Side-chain swaps in a minibinder against a NifU-family protein

The target was a NifU-family protein of the SUF iron-sulfur cluster assembly system from Thermotogales, possibly a single domain of it. Its site combined helices and loops, and the binder was an 83-residue miniprotein.

Target sequence: MIYSEFIMDYSKLKKFHGKIENAHKVEEGKNLSCGDEVTLYFLFDGDKIVDVKFEGHGCAISQASTNAMIEQIIGKTKEEAMQIMKNAENMMLGKEFDENILGPIVNFYDVKNYPMRVKCFLLPWKTLELALKSEG

Starting binder: GSPEDEFFDEEYYEGSREPLREFFRERGVRDIDSLSDEELRRVYDDLLEKLFDEEDQRRVRRALREDEHIRRFLRRVFRVANQ

The site comprised the target stretches Met92 to Gly94 and Lys112 to Lys119, along with Ile2, Tyr3 and Ser33. All structures and binding effects here were predicted by computation, and none was measured. The starting binder, which could not be placed reliably on the target, served as the current lead until a variant outperformed it.

In trial 1, the Leu51→Val variant showed essentially unchanged predicted binding. The smaller side chain, in binder helix 4, grazed target Asn113, Tyr114 and Pro115, but it offered no clear advantage and was not kept.

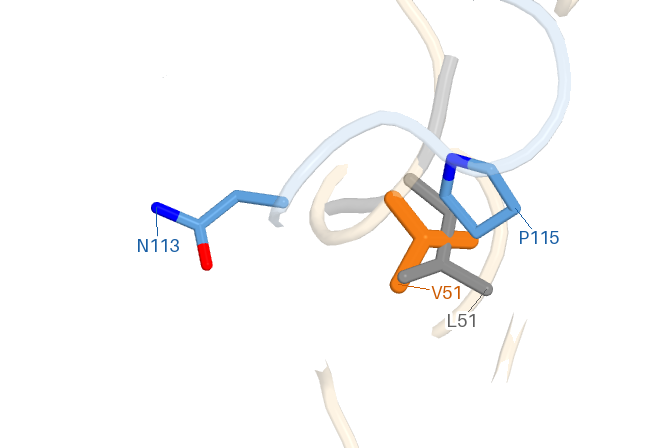
Leu51→Val, with the old side chain gray, the new one orange, and target Asn113 and Pro115 blue. In every panel, a dashed line is a polar contact in that particular model; the text goes by what most predictions agree on, which may be fewer bonds.

In trial 2, the variant with Phe52→Trp and Glu55→Val was predicted to bind worse. It enlarged an aromatic loop residue and removed a negative charge from binder helix 5. Without a reliable pose, the loss could not be traced to either swap.

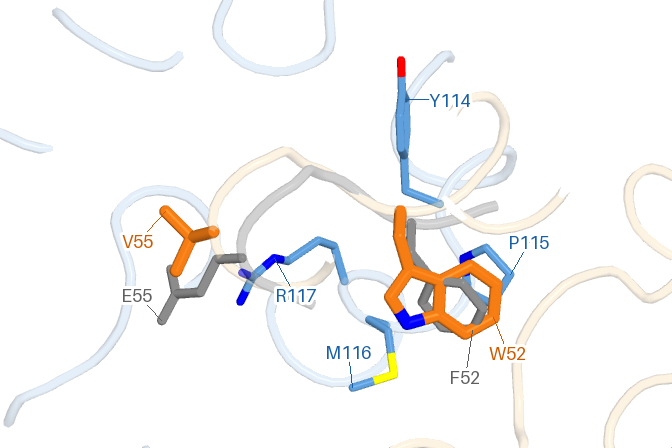
Phe52→Trp and Glu55→Val beside target Tyr114, Pro115, Met116 and Arg117.

In trial 3, the Phe52→Val variant was modelled to engage the target less strongly than the current lead did. The pose remained uncertain, so contacts could not explain why losing this ring hurt.

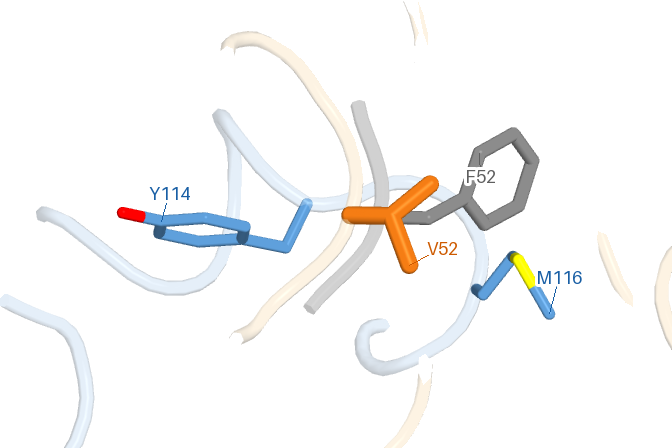
Phe52→Val beside target Tyr114 and Met116.

In trial 4, the sequence containing Gly15→Asp was expected to bind more loosely. No dependable contacts emerged. Glycine allows backbone shapes that other residues resist, and this binder loop may have needed that freedom.

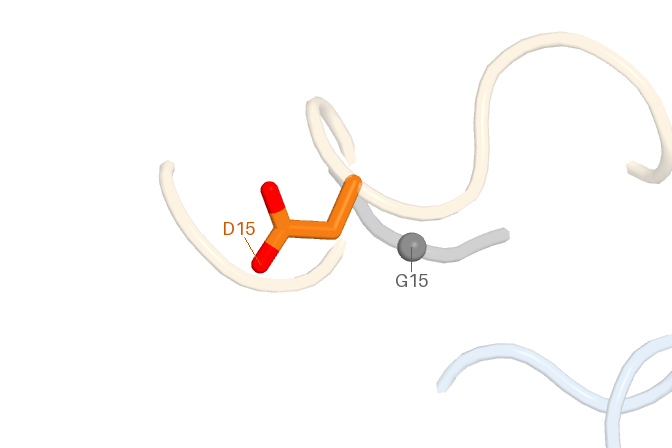
Gly15→Asp, with the old binder laid onto the new pose and no target residue near enough to draw.

In trial 5, Glu6→Lys with Ser16→Gln made the binder inferior to the current lead in predicted binding. One swap reversed a charge in helix 1 and the other lengthened a loop side chain, but the complex was too uncertain to suggest a cause.

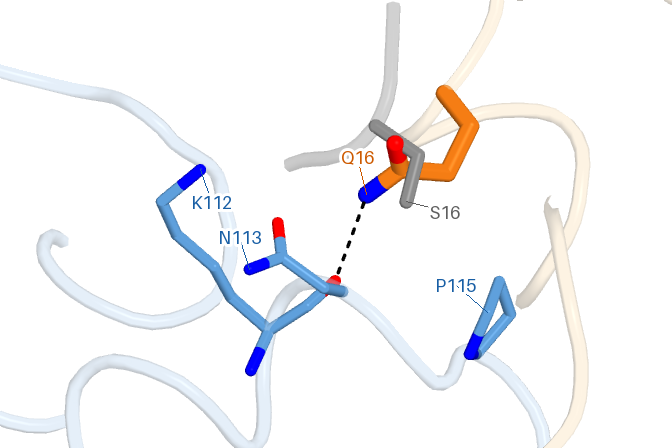
Ser16→Gln beside target Lys112, Asn113 and Pro115.

The bottom line on Tyr12→Ala, in trial 6, was improved predicted binding. The binder now had a credible pose, with Ala12 in helix 2 resting against target Pro115. A methyl group may have let the helix approach where a bulky ring could not. This variant became the current lead.

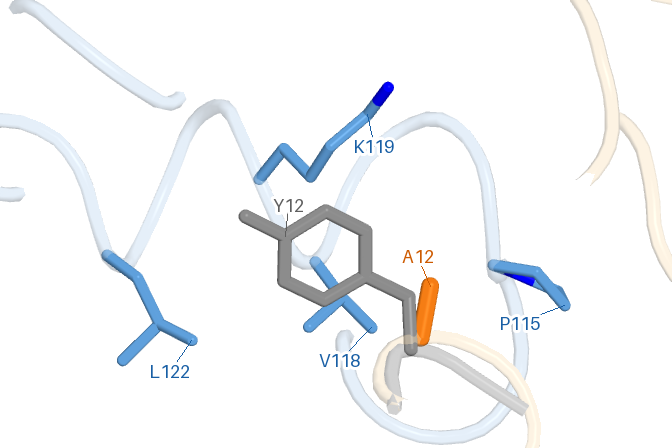
Tyr12→Ala beside target Pro115, Val118, Lys119 and Leu122.

In trial 7, the variant with Gly15→Gln and Glu55→Gln showed reduced computed binding. In the current lead, the backbone of Gly15 hydrogen-bonded to target Lys112, and Glu55 formed a salt bridge, a pairing of opposite charges, with target Arg117. The variant had no reliable pose, perhaps because of a stiffer loop, the missing charge, or both.

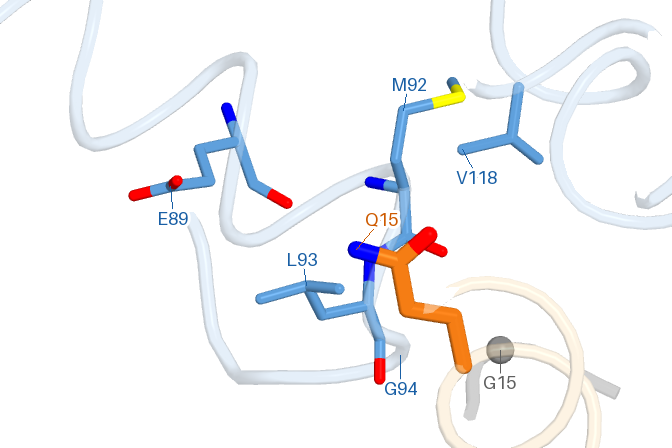
Gly15→Gln, laid onto the earlier design's pose, beside target Glu89, Met92, Leu93, Gly94 and Val118.

In trial 8, the Leu51→Phe variant was predicted to bind far better, and it became the current lead. Leucine had packed against target Pro115, whereas phenylalanine only brushed Asn113, Tyr114 and Pro115. Binder Ser16 also lost its hydrogen bond to the backbone of target Lys112. These contacts did not explain the gain, though the ring may have steadied the binder's own fold.

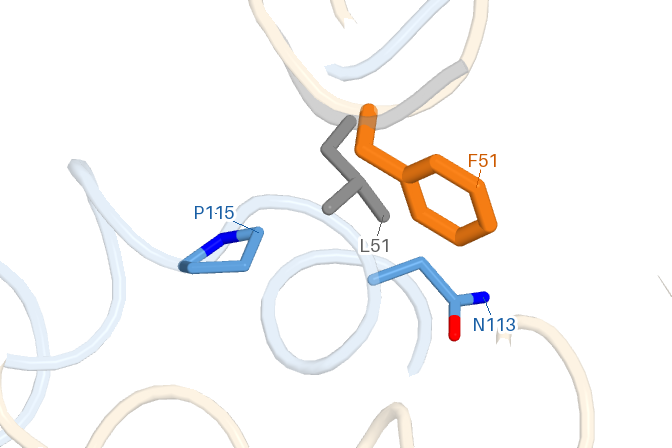
Leu51→Phe beside target Asn113 and Pro115.

In trial 9, the variant with Ser16→Ala and Arg30→Asp was modelled to engage the target more strongly, and both loop swaps were kept. Ala16 retained serine's light contact with target Lys112 and Asn113 but not Pro115, while binder position 30 had no stable contact before or after. Neither swap could be credited alone, and the contacts offered no clear reason.

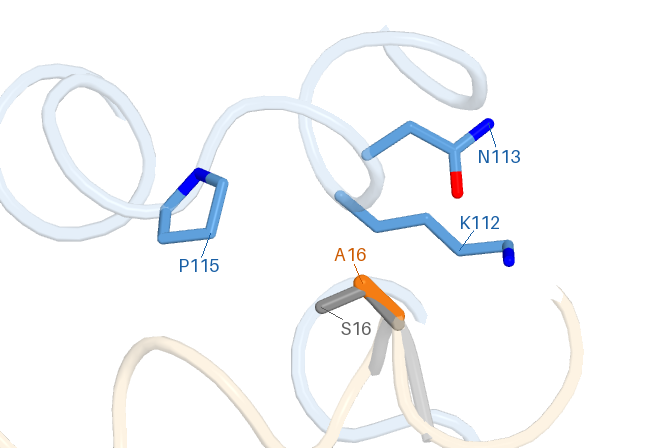
Ser16→Ala beside target Lys112, Asn113 and Pro115.

In trial 10, the sequence containing Tyr13→Ser was expected to bind more loosely. Position 13, in helix 2, still lay against target Pro115, and binder Phe8 joined it there. However, binder Ala12 moved from Pro115 to target Val118 and Lys119, and binder Glu11 left target Leu93. The tyrosine ring may have set how the helix sat.

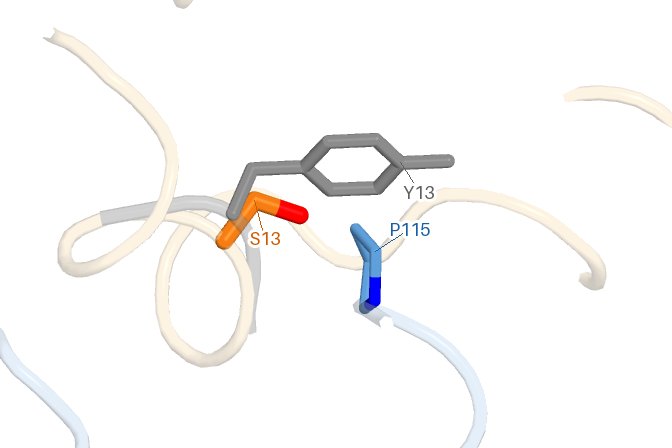
Tyr13→Ser beside target Pro115.

In trial 11, Tyr13→Met left the binder inferior to the current lead in computed binding. Methionine also reached target Pro115, but binder Ala12 traded that proline for target Val118, and binder Glu11 again lost target Leu93. A flexible nonpolar chain apparently could not replace the rigid ring.

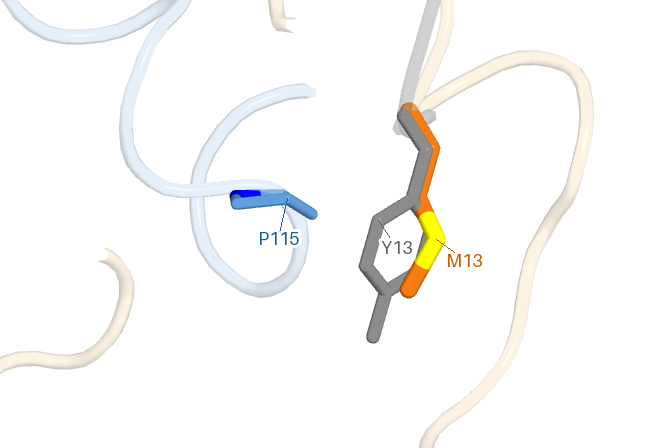
Tyr13→Met beside target Pro115.

For Glu55→Gln with Asp56→Leu, in trial 12, the result was poorer predicted binding. Both helix 5 acids had formed salt bridges with target Arg117. Gln55 made a hydrogen bond to it instead, and Leu56 packed against it while keeping contact with target Met116. Binder Phe7, Ala12 and Asp53 lost, respectively, packing with target Met116, packing with Pro115 and a hydrogen bond to Tyr3. Neutral contacts seemed a poor substitute for charge pairing.

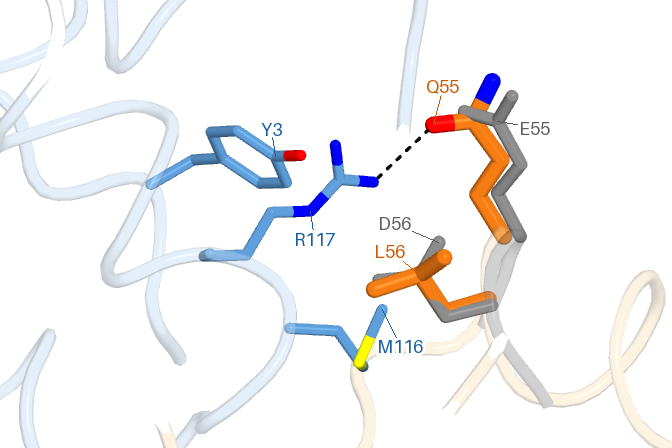
Glu55→Gln and Asp56→Leu beside target Tyr3, Met116 and Arg117.

In trial 13, the variant with Asp9→Glu and Phe51→Lys showed greatly reduced predicted binding. Loop residue Glu9 preserved the salt bridge to target Lys119, and Lys51 grazed the same residues as phenylalanine. Binder Arg59 gained a hydrogen bond to the backbone of target Ser33, while binder Asp53 stopped packing against target Tyr3. A charge at nonpolar position 51 seemed the likelier cause, although the swaps were not tested separately.

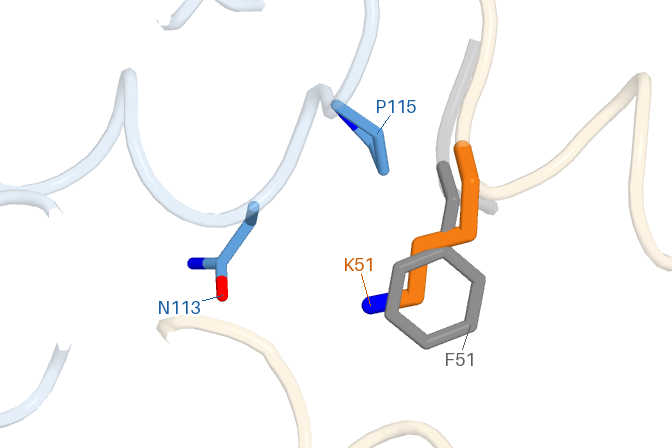
Phe51→Lys beside target Asn113 and Pro115.

In trial 14, the Phe51→Tyr variant was predicted to bind worse. Its light contacts with target Asn113, Tyr114 and Pro115 were unchanged and gave no explanation. The added hydroxyl may have been awkward to accommodate without a hydrogen-bonding partner.

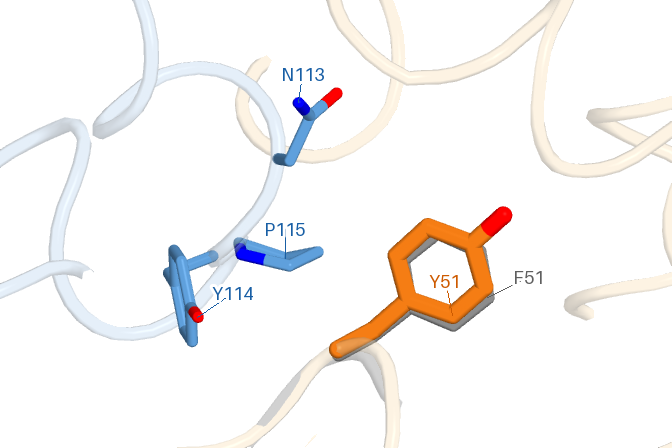
Phe51→Tyr beside target Asn113, Tyr114 and Pro115.

In trial 15, the variant with Glu14→Leu and Ser34→Asp was modelled to engage the target more strongly, and it became the current lead. Glu14 in helix 2 had only skimmed target Leu93, whereas Leu14 packed against it. Binder loop position 34 made no lasting contact either way. Shielding two leucines from water plausibly helped, but that swap was not tried alone.

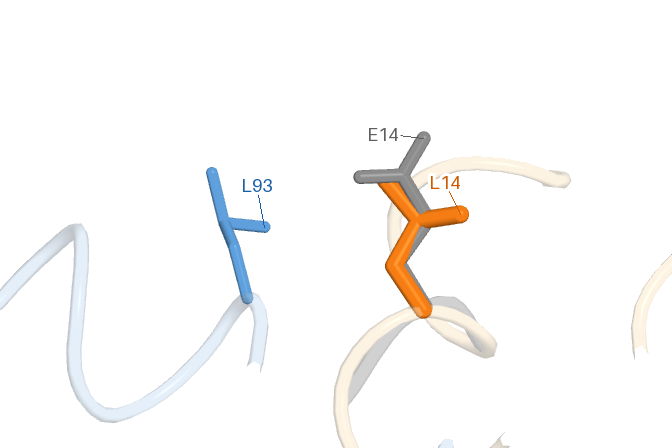
Glu14→Leu beside target Leu93.

In trial 16, the sequence containing Lys50→Arg was expected to bind about as tightly as the current lead, which stayed in place. The swap preserved a positive charge in helix 4, and neither side chain consistently reached the target.

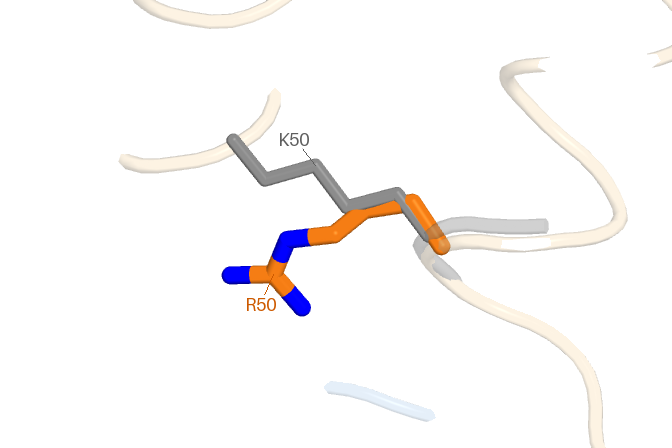
Lys50→Arg, with no target residue near enough to draw.

In trial 17, Ala16→Asp with Arg59→His made the binder far inferior in predicted binding. The pose shifted: position 16 left target Lys112 and Asn113, packed against Leu93 and Gly94, and formed a backbone-to-backbone hydrogen bond with Met92. In helix 5, His59 lost arginine's faint contacts with target Ser33 and Met116. Binder Leu14 and Phe51 gained packing, but Asp9, Glu11 and Ala12 lost their respective interactions with target Lys119, Leu93 and Pro115. The new contacts apparently did not repay those losses.

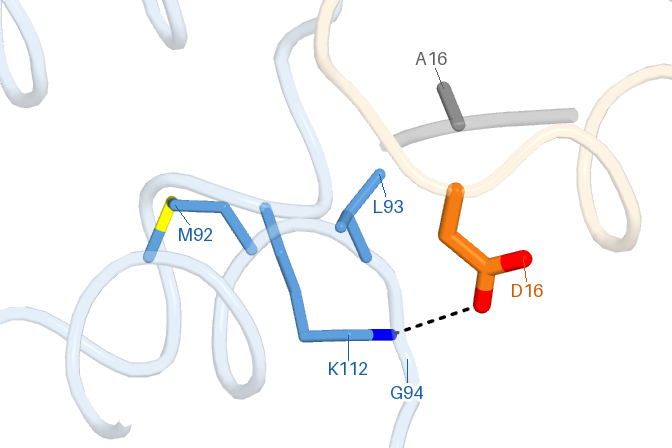
Ala16→Asp, with the old binder laid onto the new pose, beside target Met92, Leu93, Gly94 and Lys112.

For Ser2→Pro, in trial 18, predicted binding was essentially unaffected, and the swap was not kept. This loop position near the binder's N terminus had no persistent target contact with either residue.

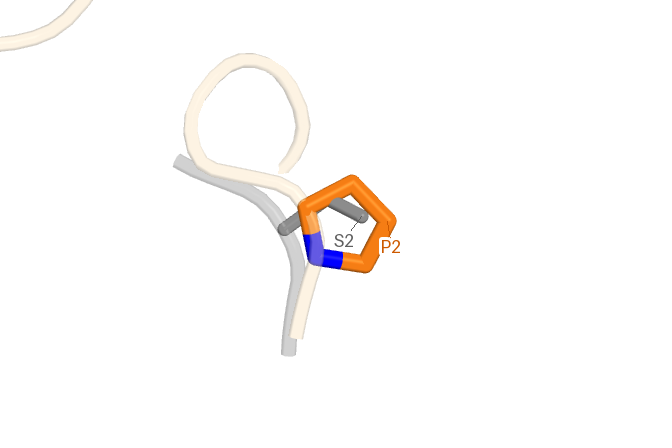
Ser2→Pro, with no target residue near enough to draw.

In trial 19, the Phe51→Leu variant showed sharply reduced computed binding. Leucine restored close packing against target Pro115, but binder Glu55 lost its salt bridge to target Arg117. This suggested that phenylalanine acted indirectly, perhaps by positioning the neighbouring helix.

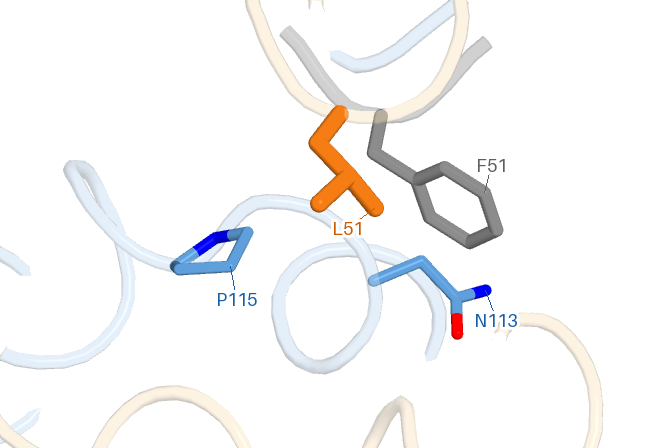
Phe51→Leu beside target Asn113 and Pro115.

The best design was that of trial 15, predicted to bind far better than the start and with a confidently modelled interface. It carried Tyr12→Ala, Glu14→Leu, Ser16→Ala, Arg30→Asp, Ser34→Asp and Leu51→Phe.

Final binder: GSPEDEFFDEEAYLGAREPLREFFRERGVDDIDDLSDEELRRVYDDLLEKFFDEEDQRRVRRALREDEHIRRFLRRVFRVANQ

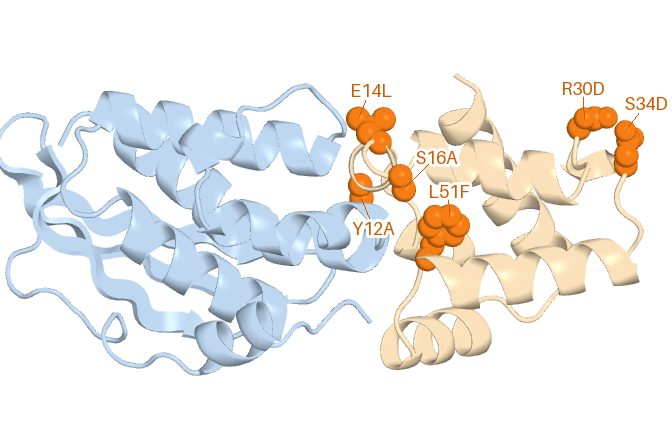
The final complex, with the target pale blue, the binder pale orange and side chains that differ from the start as orange spheres.

The predictions favored a binder that covered the target's nonpolar residues and met its positive charges with acids. Small Ala12 and aromatic Tyr13 lay against target Pro115, Glu11 and nonpolar Leu14 against target Leu93, and Phe7, Phe52 and Asp56 against target Met116. Binder Asp53, Glu55 and Asp56 paired with target Arg117, Asp53 also hydrogen-bonded to target Tyr3, and binder Asp9 paired with target Lys119. Glycine was preferred at binder position 15, where its backbone bonded to target Lys112, and phenylalanine at 51, despite its slight target contact.

The predictions argued against tyrosine at binder position 12, losing the ring at 13 or 52, and leucine or more polar side chains at 51. On the weaker evidence of paired swaps, they also disfavored neutralizing the acids facing target Arg117 and combining aspartate at binder position 16 with histidine at 59.